The target is a PBS lyase HEAT domain protein repeat-containing protein from Rubinisphaera, possibly a single domain of it: MDQVQILAEELTSESVTDRRRAARLMASLDEQAAPACVQLLHAVSDADEQVRNWVCECLENLGPPRAEDRATICNLACTGEADTRFLALKVLGRLNEQAKDVASDLVARATDEQEPIVLTQLLKTMSRIAPADDETVNGCLKAHCAHADERVKSAAERLLSSRQ

The starting design is a 69-residue minibinder: MSYAEEFLSALEEYARENPDEFERLREFKAENPGADPRIKFRFIRENGREFSMGVELDDLLDAYERAKQ

Here is the predicted structure of the unmutated complex.
């Protein structure tokens, strides 16, 4: 079992000391921690603040996740807690067009997303993974140009413009 | 404050404090319109811990525009 897999298993340990160590060591792997993306996303909601801090740092610095994990990451982006949704969207976007087949799920999620910061990231990620001629994504971006939240509206306008 | 809120707040504040750096990033983007590299930053969270993150150039420039408001 390789180092990343061992550390990923330790993220679920009942011992907070073990989880803290695993998260810290995982963060030191930078881009190489990407195979543990799903396990890291589950740990965003860890009860321990130190674990959460290391896990968030690790997720910000990952390389692209495994393409085979995109459906699971997309599910976390739609059903997790707010910070999990935010980080899942960021890492999903790193797959670029390899994740294009989940773009319709992100469009569907946009109608229910209540956190403006997460909704802004959702629009960014769908725009990044979908082809420029994806009519469903373009329609979603266009609809959000009328959004009441200025951060969401501004992001939708910029993203739609960059695709034309 | 959630992680997402802390992340965006820190990025916008960094942009306000470093306008010359962000103007250079904007100039780089103008010369390389297809480029969207991830650039690493380090900042200190409210709990005193040092934090590093990779941010795509387009997200940095979006934060720069918001920081001007």
């Amino acid at each position: 079992m390789d180092q990343v897999q061992i550390l990923a298993e330790e993220l679920t340990s009942e011992s907070v000391t073990d989880r803290r160590r695993a998260a810290r060591l995982m963060a030191s792997l930078d881009e190489q921690a990407a195979p543990a993306c799903v396990q890291l996303l589950h740990a965003v909601s860890d009860a321990d603040e130190q674990v959460r801090n290391w896990v968030c740092e690790c997720l910000e610095n990952l390389g692209p996740p495994r393409a085979e994990d995109r459906a699971t990451i997309c599910n976390l982006a739609c059903t997790g807690e707010a910070d999990t949704r935010f980080l899942a969207l960021k890492v999903l976007g790193r797959l670029n067009e390899q994740a294009k087949d989940v773009a319709s799920d992100l469009v569907a999620r946009a109608t229910d997303e209540q956190e403006p910061i997460v909704l802004t990231q959702l629009l960014k990620t769908m725009s990044r993974i979908a082809p420029a001629d994806d009519e469903t994504v373009n329609g979603c971006l266009k609809a959000h140009c009328a959004h009441a939240d200025e951060r969401v509206k501004s992001a939708a306008e910029r993203l739609l413009s960059s695709r034309q | 404050m959630s992680y997402a809120e802390e992340f965006l707040s820190a990025l916008e504040e960094y942009a306000r404090e470093n306008p010359d750096e962000f103007e250079r990033l904007r100039e780089f983007k103008a010369e390389n319109p297809g480029a969207d590299p991830r650039i690493k930053f380090r900042f200190i969270r409210e709990n005193g811990r040092e934090f590093s993150m990779g941010v795509e150039l387009d997200d940095l420039l979006d934060a720069y525009e918001r920081a001007k408001q």

The site is mostly helical. The binder's first helix lies against target Asp83, Phe86, Leu87 and Ile117, its strands meet the stretch from target Asn53 to Leu62, and its third helix faces the basic target residues Lys124, Arg151 and Arg158. All structures and binding outcomes here are computed, and none has been measured.

Relative to the starting design, is the Gly54Met variant predicted to bind more tightly or more loosely? Neither; predicted affinity is about the same, and the start remains the current lead. Either residue in this second-strand position hydrogen-bonds to target Asn61 through the backbone, while binder Glu12 loses its salt bridge to target Arg151.

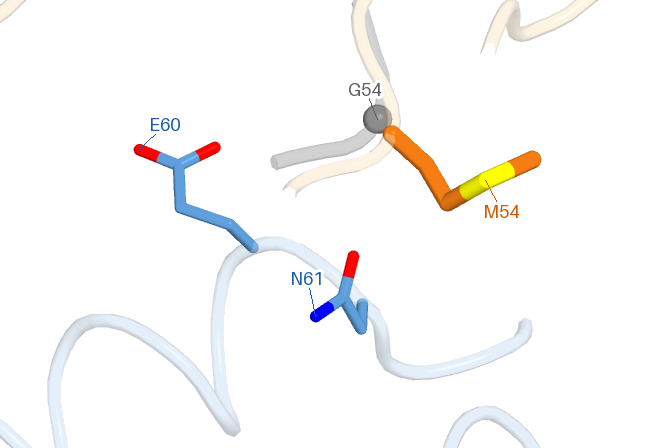
Gly54Met beside target Glu60 and Asn61, with the old side chain gray, the new one orange and target residues blue. The close-ups each come from a single predicted structure, whose polar contacts are dashed; a bond that most other predictions lack is treated as absent in the text.

What verdict would you give Phe7Asp with Asp59Gln? Strongly unfavourable; predicted binding falls sharply. In the current lead, binder Phe7 rests against target Glu60 and Phe86, and binder Asp59 pairs with target Lys124. The variant cannot be placed reliably, so repulsion between the new aspartate and target Glu60 is only a possible cause.

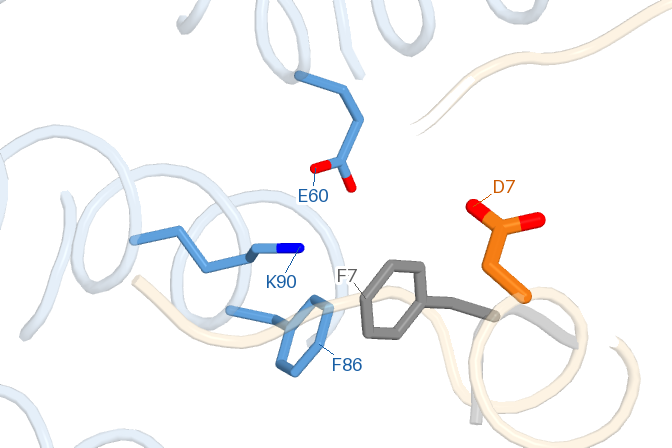
Phe7Asp overlaid on the earlier pose, with target Glu60, Phe86 and Lys90.

How should Ala4Ser with Arg66Phe affect complex formation? It is predicted to be heavily disfavoured. Binder Ala4 ordinarily touches target Phe86 and makes a backbone hydrogen bond to target Asp83, while binder Arg66 sits near like charges. No dependable pose emerges, and neither substitution can be blamed alone.

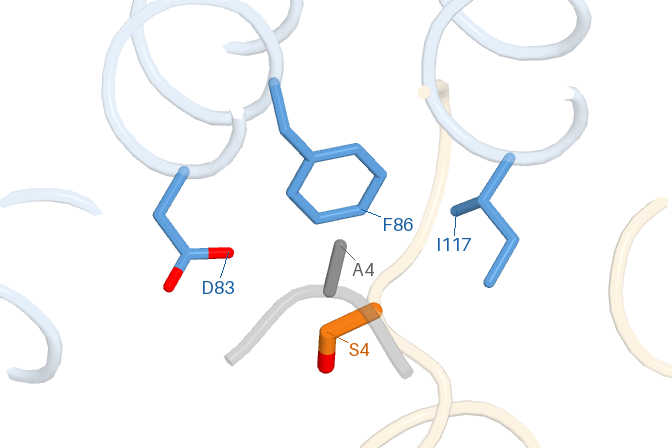
Ala4Ser overlaid on the earlier pose, with target Asp83, Phe86 and Ile117.

Is binding preserved, improved or reduced following Phe51His? Preserved, by prediction, and the current lead stays. The second-strand phenylalanine lies against target Cys56, Glu57 and Glu60, whereas histidine only grazes Glu57, suggesting that this packing is dispensable.

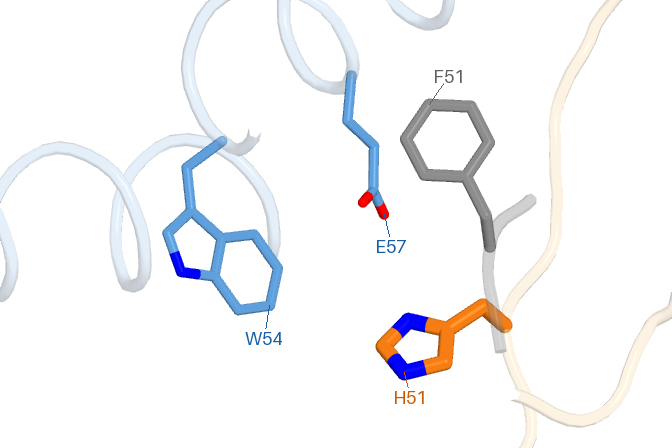
Phe51His near target Trp54 and Glu57, with the old binder overlaid on the new pose.

Does Phe51Leu with Met53Leu give a tighter or a looser binder? Tighter, in the prediction, and both substitutions are carried forward. Binder Leu51 gives up the ring's packing and merely brushes target Asn53 and Glu57. Binder Leu53 keeps methionine's contact with target Glu60 and adds Glu57. Leucine may fit well against the carbon stems of these glutamates, though this step does not separate the two substitutions.

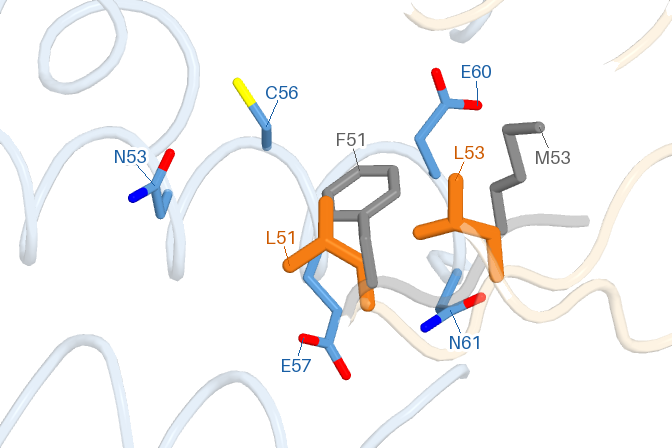
Phe51Leu and Met53Leu with target Asn53, Cys56, Glu57, Glu60 and Asn61.

How would you judge Tyr3Phe, Phe7Ser and Asp59Glu together? Unfavourable; predicted binding goes down. Without its hydroxyl, binder residue 3 loses the hydrogen bond to target Glu60, and serine at position 7 no longer holds target Glu60 or Phe86. Binder residue 59 switches its salt bridge from target Lys124 to Lys90. The first-helix losses are a plausible cause, though hydrogen bonds also disappear elsewhere.

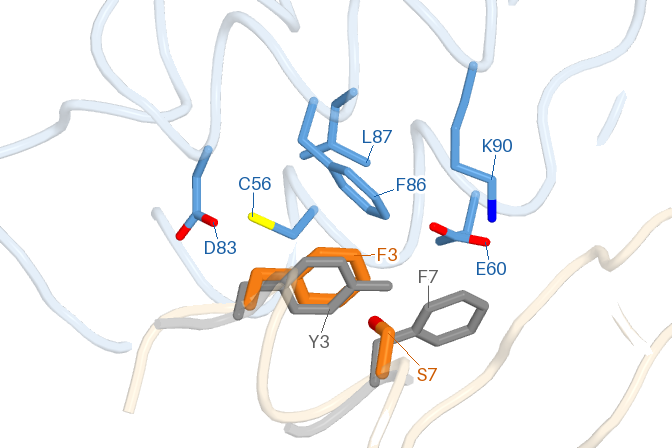
Tyr3Phe and Phe7Ser with target Cys56, Glu60, Asp83, Phe86, Leu87 and Lys90.

What do you expect Glu12Met with Asp59Gln to do to complex formation? It is predicted to be disfavoured. Binder residue 12 loses its salt bridge to target Arg151, and binder residue 59 trades its bridge to target Lys124 for a hydrogen bond to Lys90. Removing both acids probably weakens the match to this basic surface.

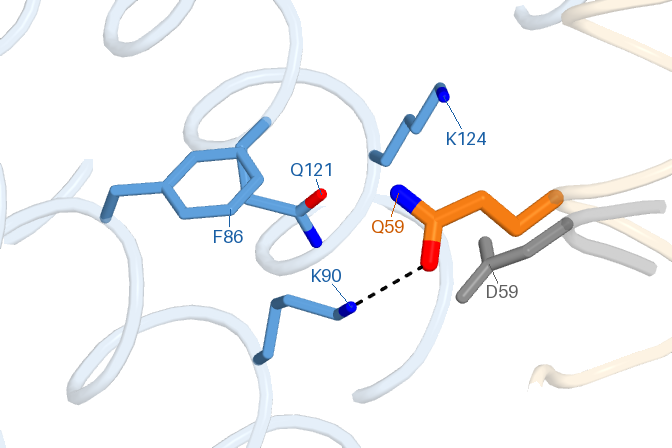
Asp59Gln with target Phe86, Lys90, Gln121 and Lys124.

Do Arg38Tyr and Asn47Pro together preserve, improve or reduce binding? They greatly reduce predicted binding. In the current lead, Arg38 on the binder's first strand pairs with target Glu31 and hydrogen-bonds to the backbone of target Glu60, Asn61 and Leu62. Tyrosine gains a hydrogen bond to target Arg94 but loses the links to Glu31 and Leu62. Proline in the binder's loop gives up a hydrogen bond to target Glu49, so either substitution could be costly.

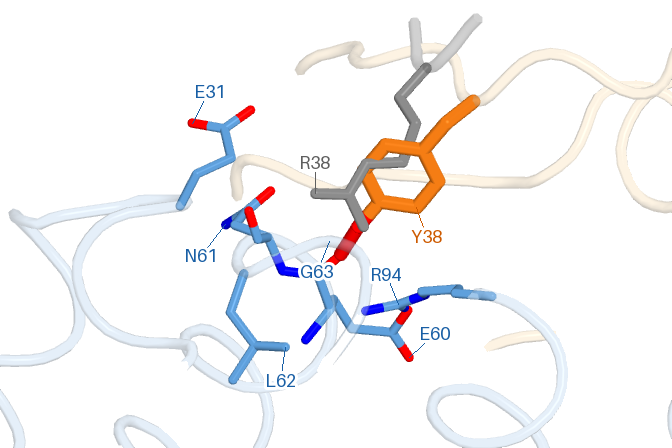
Arg38Tyr with target Glu31, Glu60, Asn61, Leu62, Gly63 and Arg94.

Is a variant with Ala4Glu and Lys40Tyr tighter or looser than the current lead? It is predicted to be far looser, with no trustworthy pose. Binder Lys40 only skims target Asp30 and Asn61 beforehand, whereas binder Ala4 sits against target Asp83 and Phe86. A glutamate there might bring both crowding and repulsion.

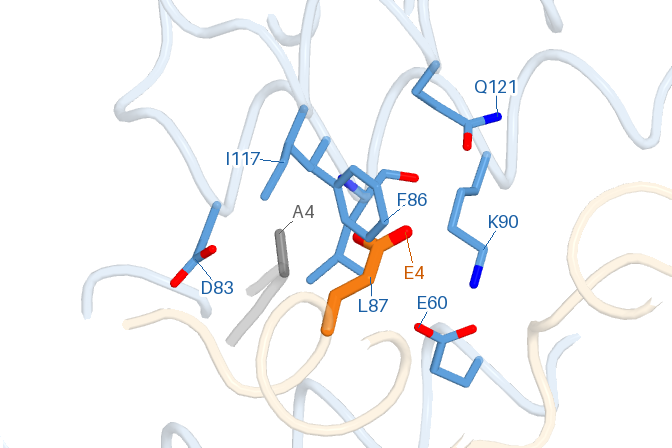
Ala4Glu overlaid on the earlier pose, with target residues including Asp83, Phe86 and Ile117.

What is your verdict on Ser2Thr, Arg38Ser and Glu56Asn? Unfavourable; computed binding drops. Binder residue 2 stays in faint contact with target Asp83. Serine at binder position 38 loses the arginine's whole network, and binder residue 56 loses its salt bridge to target Arg94. The shorter, neutral side chains probably cannot replace those links.

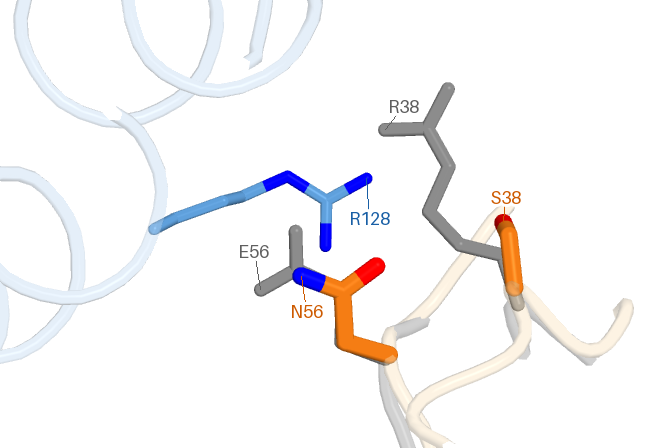
Arg38Ser and Glu56Asn with target Arg128, the old binder overlaid on the new pose.

How does complex formation fare with Tyr3Phe and Arg38Glu? It is predicted to be strongly disfavoured. Binder residue 3 again loses its hydrogen bond to target Glu60, and binder Glu38 puts a negative charge near that same acid, which likely repels it. The pose shifts, and binder Phe7 comes away from target Glu60 and Phe86.

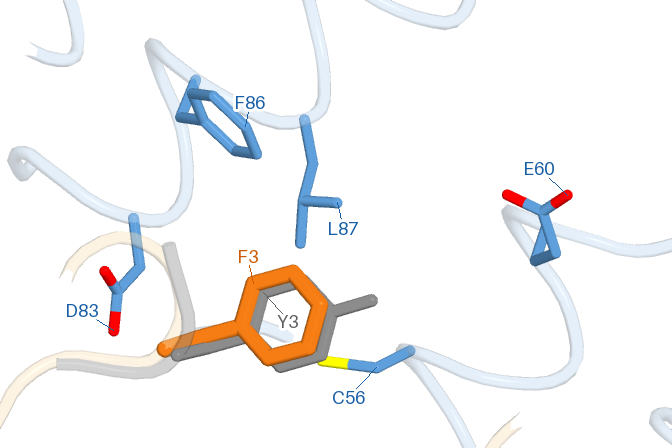
Tyr3Phe with target Cys56, Glu60, Asp83, Phe86 and Leu87.

Is binding preserved, improved or reduced after Ser52Asn? Improved, by prediction, and the substitution joins the current lead. This second-strand residue keeps its backbone hydrogen bond to target Asn61 and adds one to Glu57, while binder Glu56 gains a salt bridge to target Arg128. Asparagine may help by seating the strand better.

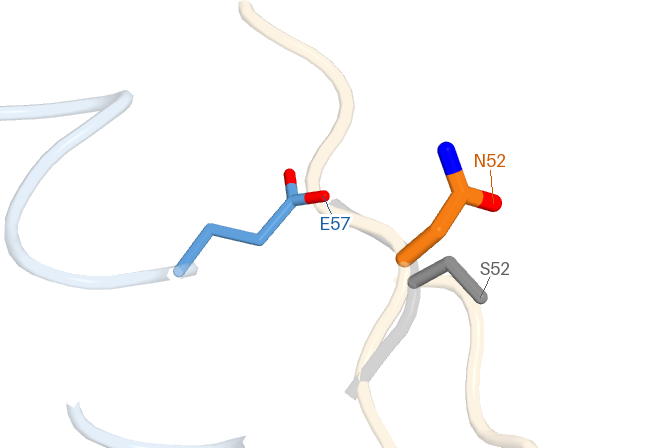
Ser52Asn beside target Glu57.

Does Leu8Val with Asp36Gln tighten or loosen binding? It tightens predicted binding, and both are kept. Valine in the first helix touches target Phe86 and Ile117 just as leucine does, and the loop glutamine gives up a salt bridge to target Arg128. These local contacts do not explain the gain. It may arise elsewhere, as binder Tyr3 settles against target Asp83 and binder Asp62 pairs with target Arg158.

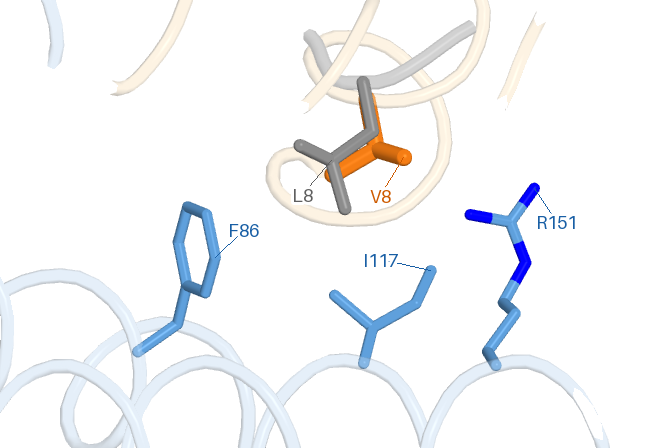
Leu8Val with target Phe86, Ile117 and Arg151.

What verdict fits Tyr3Ile with Leu51Arg? Very unfavourable; modelled binding falls steeply. Isoleucine loses the tyrosine's contacts with target Glu60 and Phe86, and binder Val8 lifts off target Phe86 and Ile117. Binder Arg51 replaces packing against target Glu57 with a salt bridge, apparently too little to compensate.

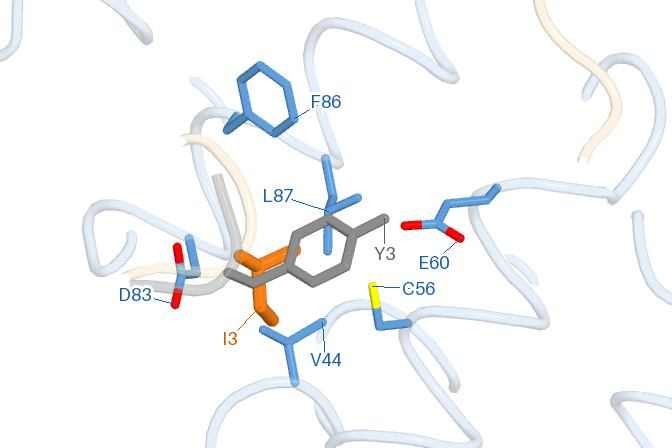
Tyr3Ile with target Val44, Cys56, Glu60, Asp83, Phe86 and Leu87.

What should Ser2Lys with Leu53Ile do to complex formation? It is predicted to be essentially unaffected, so neither is kept. Isoleucine covers target Glu57 and Glu60 as leucine does. Binder Lys2 gains a backbone hydrogen bond to target Asp83 and binder Met1 gains packing, perhaps offset by contacts lost at binder Phe7 and Val8.

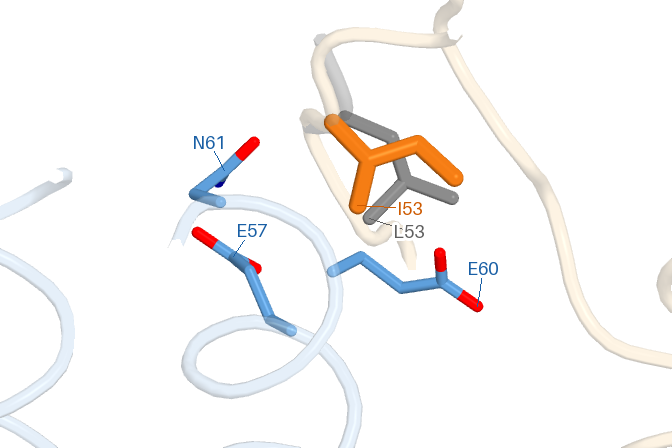
Leu53Ile with target Glu57, Glu60 and Asn61.

Do Asn47Ser, Arg66Glu and Gln69Arg together preserve, improve or reduce binding? They improve predicted binding, and all are carried forward. Arg66 in the binder's third helix faces like charges on target Lys124, Arg151 and Arg158. Glutamate instead lies against Arg151 and pairs with Arg158, which binder Asp62 releases. Binder Arg69 reaches target Glu150, while binder Ser47 loses the hydrogen bond to target Glu49. Relief of repulsion is a likely contributor, though this step does not isolate it.

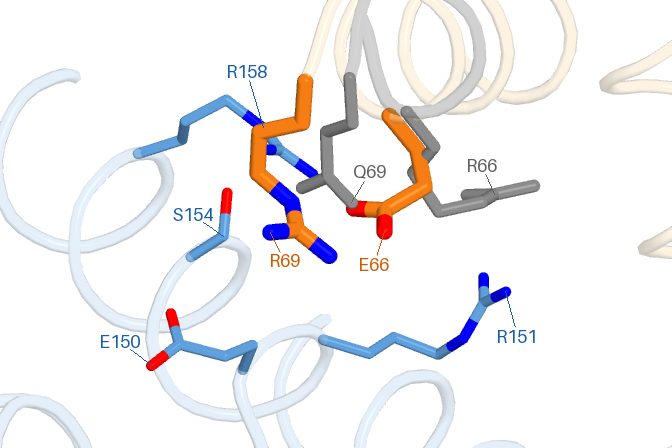
Arg66Glu and Gln69Arg with target Glu150, Arg151, Ser154 and Arg158.

Is the Gly54Met and Asp62Glu variant tighter or looser than the current lead? Neither; predicted affinity roughly matches, and the current lead stands. Methionine adds packing against target Asn61, while binder residue 62 moves its salt bridge from target Lys124 to Arg158, seemingly an even exchange.

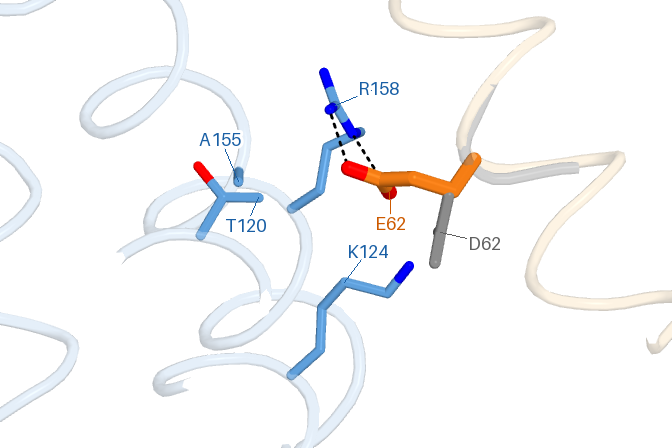
Asp62Glu with target Thr120, Lys124, Ala155 and Arg158.

The best design, predicted to bind far better than the start, carries Leu8Val, Asp36Gln, Asn47Ser, Phe51Leu, Ser52Asn, Met53Leu, Arg66Glu and Gln69Arg: MSYAEEFVSALEEYARENPDEFERLREFKAENPGAQPRIKFRFIRESGRELNLGVELDDLLDAYEEAKR

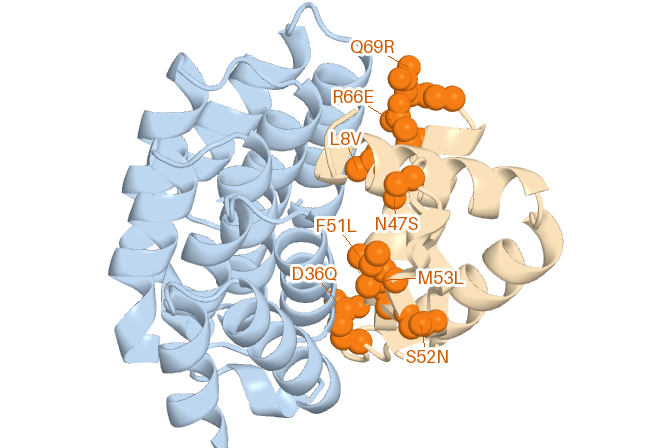
The final complex, with the target pale blue, the binder pale orange and side chains that differ from the start as orange spheres.

The predictions favour a binder whose first helix presents Tyr3, a small Ala4, an aromatic Phe7 and an aliphatic residue 8 around target Phe86, with the tyrosine hydroxyl reaching target Glu60. On the binder's strands they favour Arg38 donating hydrogen bonds to the target backbone, Asn52 beside target Glu57 and Asn61, and leucine or isoleucine at position 53. Binder positions 51 and 54 appear more tolerant. Acids at binder positions 12, 56, 59, 62 and 66 suit the basic surface formed by target Lys124, Arg128, Arg151 and Arg158.

The predictions argue against removing the binder's rings at positions 3 and 7 or the Tyr3 hydroxyl, enlarging Ala4, replacing Arg38, or neutralising Glu12 and Asp59. Each of these warnings comes from substitutions made in combination, so the cost of any single one remains an inference.